Tuning a minibinder against a DUF302 protein

The target was a DUF302 domain-containing protein from Thiomicrorhabdus indica.

Target sequence: MNRSSSHFINHVTNLPVTEAIDRVEQAVQNMGMHVFARINHSAGAESVDMPLRPTQLILFGHPLGGTPLMQAQQTIGLELPLKILAWQDESGQSWLSYPNISQLAKLHNVEVDESVTRLQDVLSKVISVVNEASH

Its site was mostly helical, mixing nonpolar residues such as Met31, Leu64 and Val122 with polar and charged ones such as Asn30, Arg118 and Lys125. All structures and binding effects described here were computed, and none was measured.

The 90-residue binder began as: DDAASSSSSSRRQRRAFKDFFLDFFPPAIRYLLRKLKKKDDDDDDDPDGSDADDDELDEILERLQDNPEEVFDSLDDDEFQLLARFWNFQ

Folding the sequences together gives this model.
Amino acid sequence: MNRSSSHFINHVTNLPVTEAIDRVEQAVQNMGMHVFARINHSAGAESVDMPLRPTQLILFGHPLGGTPLMQAQQTIGLELPLKILAWQDESGQSWLSYPNISQLAKLHNVEVDESVTRLQDVLSKVISVVNEASH
Amino acid sequence: DDAASSSSSSRRQRRAFKDFFLDFFPPAIRYLLRKLKKKDDDDDDDPDGSDADDDELDEILERLQDNPEEVFDSLDDDEFQLLARFWNFQ
């Protein structure tokens, strides 16, 4: 079930949050991209004794993807590199979510062109690979 | 056998890399050709056969410009690994 808004895109996954993020990492590395960081928000919350359902963020990319957007408007660098959030909702359902790159481009006055659609395709491909592995 | 397991993982990596590489092909090929040219201009002390790899890379990249998908599929394992290693920006 996809509950996309104009600003972010959500996909259901059957994987637990940690396994989903591990699969995202493997998929992006297999594609030749670099993982810049993994951030475990729920571990952060636990360290200060605050409850947060499983929530992990992964940052990844390749300069060939992001550089054309920043050449058009350097401020879009605030939105890069690419990222995916894996999180568990109150019913126990896991989700994979990411920003709508076309909307971020518009926010920064970057035209939605092939450079933007290539990044959207990367995100879609990663989700597809991760969810195929869940069957 | 370890070789069978490594082959399966390597085939998955190659397929995923291919999809990404071809989706980005015009900027990808320019990046690789430019990177190779810069390396040739600055390379002055490389005793381990890096020049042979550079010649092989140049040939691979020239072939890719004409028929990227067909040429990519025709690369042997050593050629693919050479391309994949050269692709890395770190």

Each binder mutant was compared with the parent sequence, the best design up to that point, and its mutations were kept only if it replaced that parent.

Phe17→Val + Asp19→Thr, both in helix 1, was predicted to bind worse than the starting design. Neither design could be placed reliably on the target, so contacts offered no explanation.

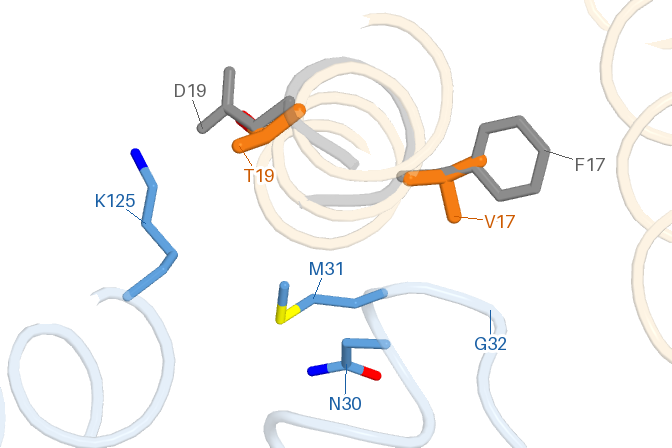
Phe17→Val + Asp19→Thr near target Asn30, Met31, Gly32 and Lys125, with old side chains gray, new ones orange and target residues blue. Each close-up shows one of several predicted models, with close polar atoms joined by dashes; the discussion ignores those that don't recur across predictions.

Gln13→Arg + Asp23→Ile, also in helix 1, came out far ahead in the prediction and became the parent sequence. A defined interface appeared. Binder Arg13 lay against target Asn30, while Ile23 nestled among target Arg118, Asp121 and Val122 and made a backbone hydrogen bond to that arginine. Replacing a carboxylate with a hydrocarbon beside an aspartate and a valine plausibly traded repulsion for packing, although neither mutation was tested alone.

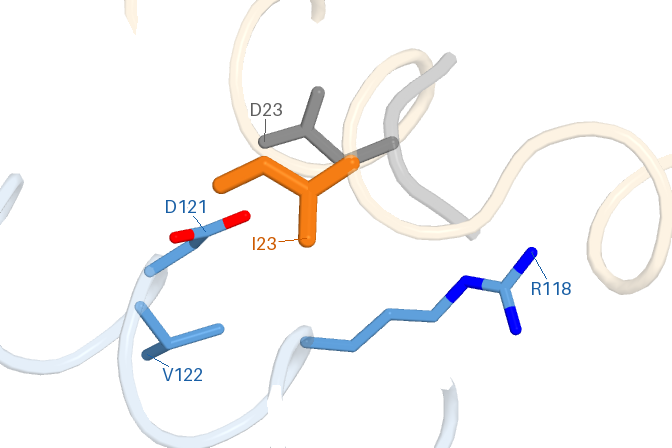
Asp23→Ile with target Arg118, Asp121 and Val122.

Arg13→Gly + Asp19→Gly was inferior by the score. Gly13 only grazed target Asn30, and Gly19 lost the aspartate's packing and salt bridge with target Lys125. Binder Phe17 gained contact with target Gly32, apparently too little to compensate. Glycine is also a poor helix former and may have loosened helix 1.

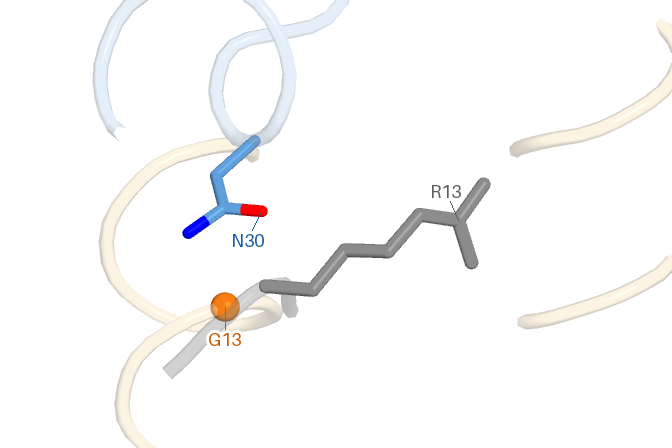
Arg13→Gly beside target Asn30.

Phe17→Ser + Pro27→Glu came out behind. Ser17 still hydrogen-bonded to the backbone of target Asn30, but Glu27, in helix 2, merely brushed target Leu64 and Arg118, whereas proline had rested against the arginine. Binder Trp87 also lost its hydrogen bond to the backbone of target Gly32, so the cost may have spread beyond the mutated positions.

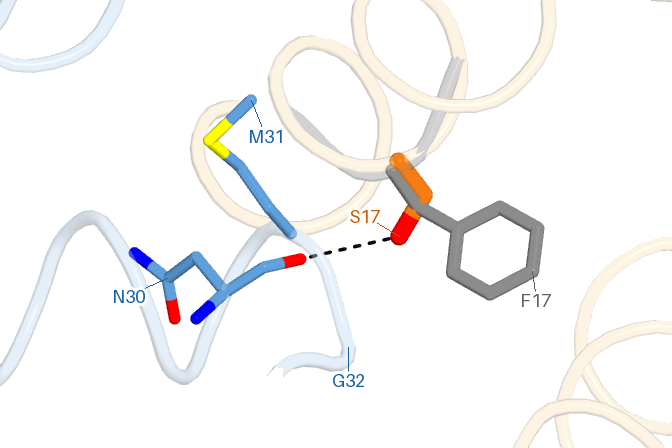
Phe17→Ser with target Asn30, Met31 and Gly32.

With Ala16→Leu + Ile23→Leu + Phe89→Ser, predicted binding was worse. Position 16, in helix 1, exchanged target Asn30 and Met31 for Val129, and binder Phe17 reached target Gly32. Leu23 lost the backbone hydrogen bond and scarcely met target Arg118, Asp121 and Val122, which seemed the likeliest cost. Loop position 89 had no lasting target contact in either form.

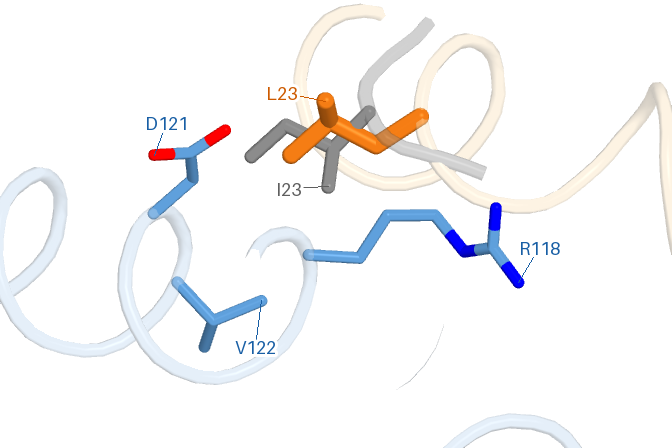
Ile23→Leu with target Arg118, Asp121 and Val122.

Ala16→Met + Pro27→Tyr also fell behind in the prediction. Met16 kept alanine's partners and added target Ala27 and Val129, while Tyr27 left target Arg118 for Leu64 and Pro68. Leaving the arginine may have outweighed the broader packing, but the contacts did not settle the matter.

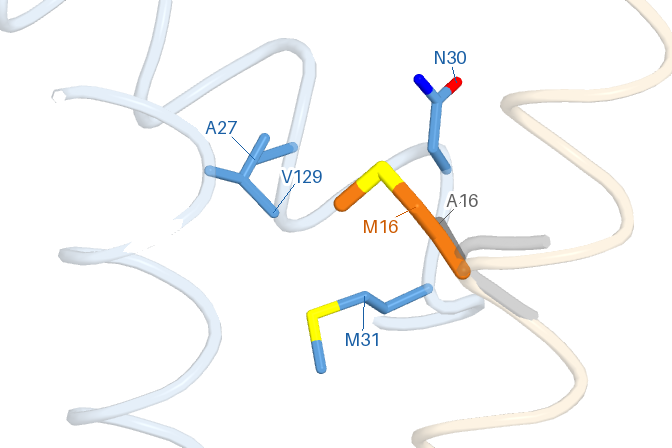
Ala16→Met among target Ala27, Asn30, Met31 and Val129.

Arg13→Asn + Ala16→Tyr + Pro27→Trp was predicted to bind far worse. These positions had touched target Asn30, Met31 and Arg118, but the mutant had no dependable placement. Large rings replacing small side chains may have crowded the interface, and the shorter residue at 13 could have contributed.

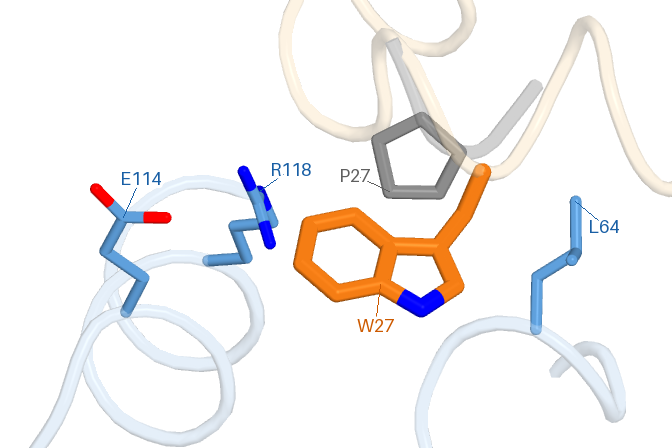
Pro27→Trp near target Leu64, Glu114 and Arg118.

Phe20→Met + Ile23→Leu + Pro27→Leu came out about level, and the parent sequence stayed. In helix 1, Met20 held target Met31 and Met33 but lost the ring's contacts with target His62 and Val122. Leu23 gave up target Val122 and the backbone hydrogen bond, and Leu27 made only glancing contact. Gains elsewhere perhaps balanced this: binder Phe17 and Phe89 met target Gly32 and Phe36, respectively, and binder Trp87 formed a backbone hydrogen bond to target His62.

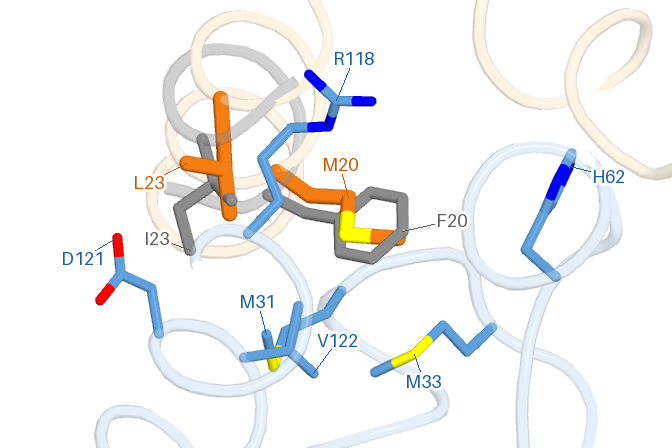
Phe20→Met + Ile23→Leu with target Met31, Met33, His62, Arg118, Asp121 and Val122.

Arg13→Lys + Asp19→Tyr + Ala28→Leu was far inferior by the score, and its position on the target became uncertain. Neutral tyrosine could not replace the salt bridge to target Lys125, and leucine added bulk in helix 2 where alanine had just skimmed target Leu64. Any of the three mutations could have been responsible.

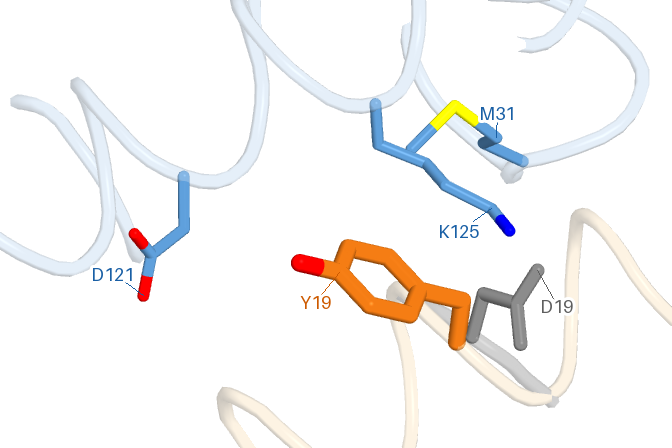
Asp19→Tyr near target Met31, Asp121 and Lys125.

Phe20→Tyr + Pro26→Leu came out far behind, again without a trustworthy binding geometry. Binder Phe20 had sat among target Met31, Met33, His62 and Val122, a largely nonpolar patch where burying a hydroxyl could be costly. Binder Pro26 had hardly touched target Arg118, but its rigid ring may have shaped the start of helix 2.

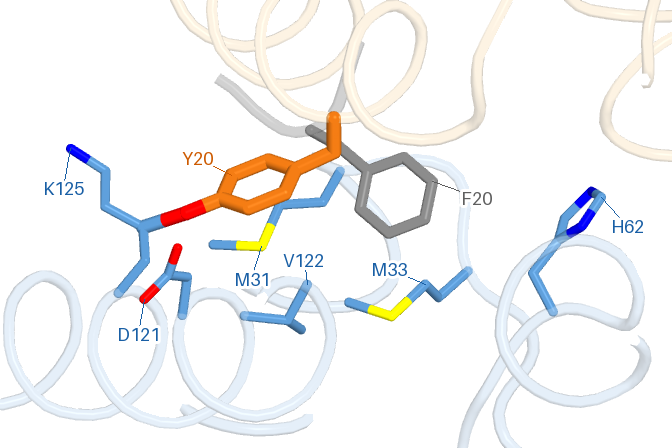
Phe20→Tyr among target Met31, Met33, His62 and Val122.

Ala16→Leu + Pro27→Glu was predicted to bind better and became the parent sequence. Leu16 retained target Asn30 and Met31 while extending to the nonpolar Val129. Glu27 replaced proline's packing on target Arg118 with a salt bridge, and binder Phe17 settled against target Gly32. Both mutations had appeared in losing mutants without making these full contacts, suggesting that their value depended on the accompanying changes.

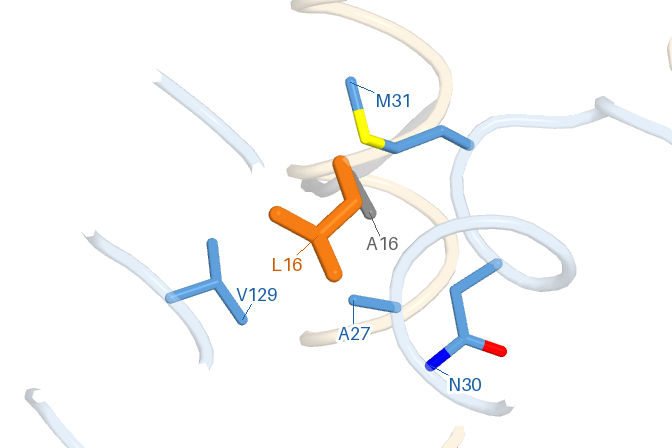
Ala16→Leu among target Ala27, Asn30, Met31 and Val129.

For Ile23→Leu + Phe25→Tyr + Glu27→Gln, predicted binding was far worse. Target Arg118 lost its backbone hydrogen bonds from position 23 and loop position 25, along with the salt bridge, which neutral glutamine could not make. Packing also lapsed between position 23 and target Val122, and between binder Asp19 and target Lys125. A new hydrogen bond from binder Gln90 to target His34 apparently could not offset the loosened hold on the arginine.

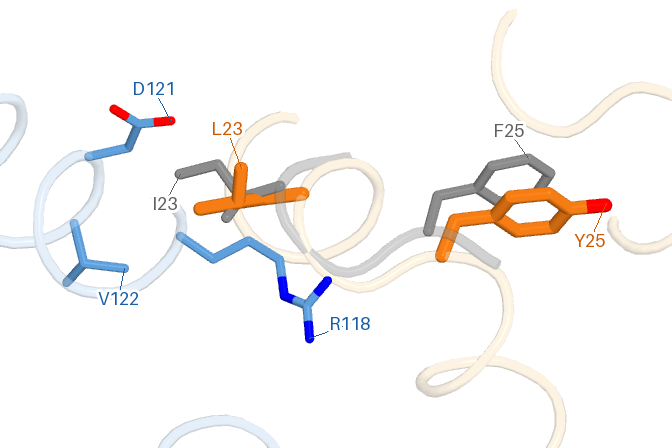
Ile23→Leu + Phe25→Tyr with target Arg118, Asp121 and Val122.

Arg13→Lys + Ile23→Val finished far behind in the prediction. Lys13 still leaned on target Asn30, and Val23 kept both packing and the backbone hydrogen bond with target Arg118. Valine, one carbon smaller than isoleucine, no longer reached target Asp121 or Val122. That was the visible loss, though a cost from lysine could not be excluded.

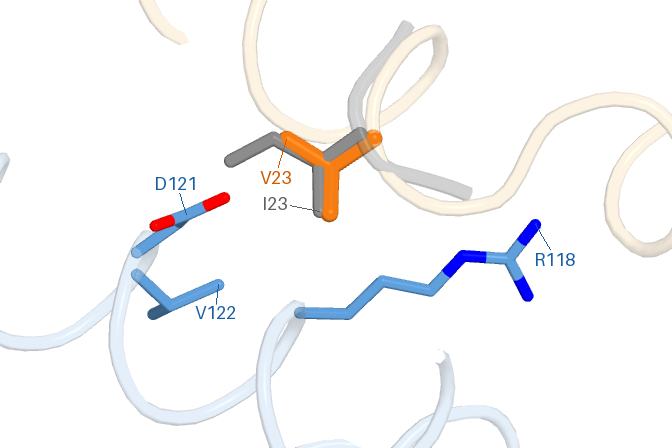
Ile23→Val with target Arg118, Asp121 and Val122.

Ser6→Thr + Ser8→Pro + Ala84→Phe was superior by the score and was carried forward as the parent sequence. Loop position 6 and helix 1 position 8 stayed off the target, while Phe84, in helix 5, newly brushed target Gln29, Asn30 and Gly32. The benefit may have been indirect: binder Arg13 gained a hydrogen bond to target Asn30, and binder Arg15 formed a salt bridge with target Glu132, despite nearing the target's like-charged Lys125. Meanwhile, binder Phe17 eased away from target Gly32, and binder Phe89 from target His34 and His62.

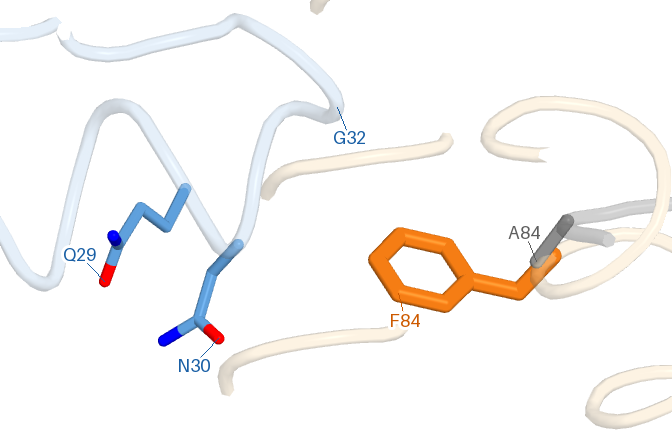
Ala84→Phe near target Gln29, Asn30 and Gly32.

Ala28→Ser + Leu57→Ala left the prediction essentially unchanged and was not kept. Position 28 only skimmed target Leu64 either way, and position 57, in helix 3, remained outside the interface. Binder Tyr31 gained a hydrogen bond to target His62 and binder Arg15 was no longer close to target Lys125, with no evident net benefit.

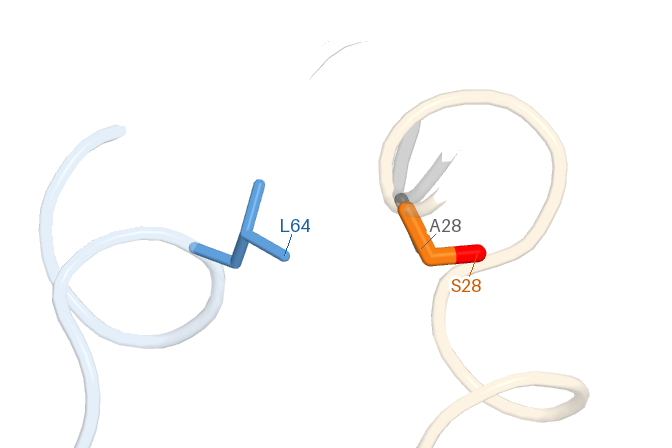
Ala28→Ser beside target Leu64.

Phe17→Trp + Asp19→Glu + Glu27→Leu was predicted to bind far worse. Trp17 pressed against target Met31, which phenylalanine had only grazed. However, Glu19 touched target Lys125 without forming a salt bridge, suggesting that length mattered as well as charge. Leu27 lost the salt bridge to target Arg118, and the backbone hydrogen bonds from binder Ile23 and Phe25 to that arginine disappeared too, probably a major cost.

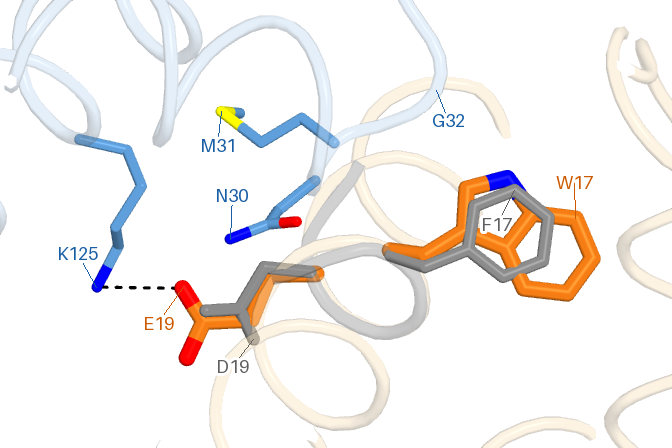
Phe17→Trp + Asp19→Glu with target Asn30, Met31, Gly32 and Lys125.

Asp19→Asn + Phe25→Arg + Tyr31→Ile proved far inferior by the score. Uncharged Asn19 lost the salt bridge and nearly all contact with target Lys125. Arg25 lost the backbone hydrogen bond to target Arg118, perhaps through charge repulsion. In helix 2, Ile31 kept target Leu64 but not His62, and binder Phe20 slipped off target Val122, leaving no single cause to isolate.

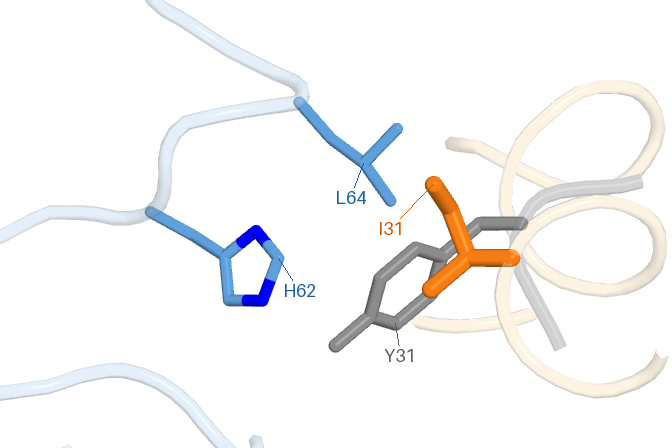
Tyr31→Ile with target His62 and Leu64.

Asp44→Glu + Gln90→Pro came out about even with the parent sequence, which was retained. Both were loop positions without persistent target contact before or after, consistent with the neutral result.

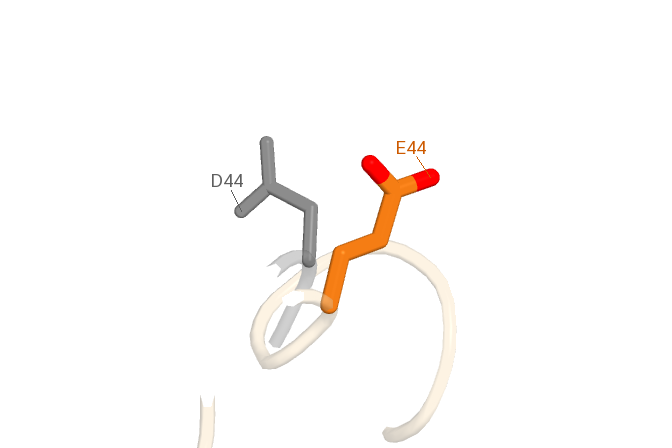
Asp44→Glu, with no target residue near enough to draw.

The best design overall carried Ser6→Thr + Ser8→Pro + Gln13→Arg + Ala16→Leu + Asp23→Ile + Pro27→Glu + Ala84→Phe. It was predicted to bind far better than the starting design, through a confidently modelled interface.

Final sequence: DDAASTSPSSRRRRRLFKDFFLIFFPEAIRYLLRKLKKKDDDDDDDPDGSDADDDELDEILERLQDNPEEVFDSLDDDEFQLLFRFWNFQ

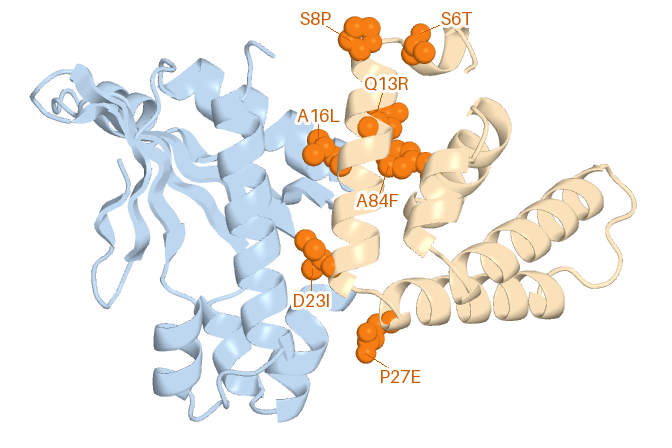
The final complex, with the target pale blue, the binder pale orange and side chains that differ from the start as orange spheres.

Against this target, the predictions favored a nonpolar face on binder helix 1. Leucine at 16 spanned target Ala27, Asn30, Met31 and Val129, and phenylalanine at 20 covered target Met31, Met33, His62 and Val122. Isoleucine at 23 fitted target Arg118, Asp121 and Val122 more fully than leucine or valine did. Aromatic residues extended this surface: binder Phe24, Tyr31 and Trp87 all met target Leu64, and the tryptophan hydrogen-bonded to the backbone of target Gly32.

Around that face, the predictions favored matched polar partners: aspartate at 19 for target Lys125, arginines at 13 and 15 for target Asn30 and Glu132, and glutamate at 27, supported by the backbone at 23 and 25, for target Arg118. They disfavored mutants that loosened the hold on that arginine, replaced binder Arg13 or Asp19, shortened position 23, or placed tyrosine at 20 or a large ring at 27. Because the mutations always came in groups, these preferences were best supported as a combination, and each one alone remained an inference.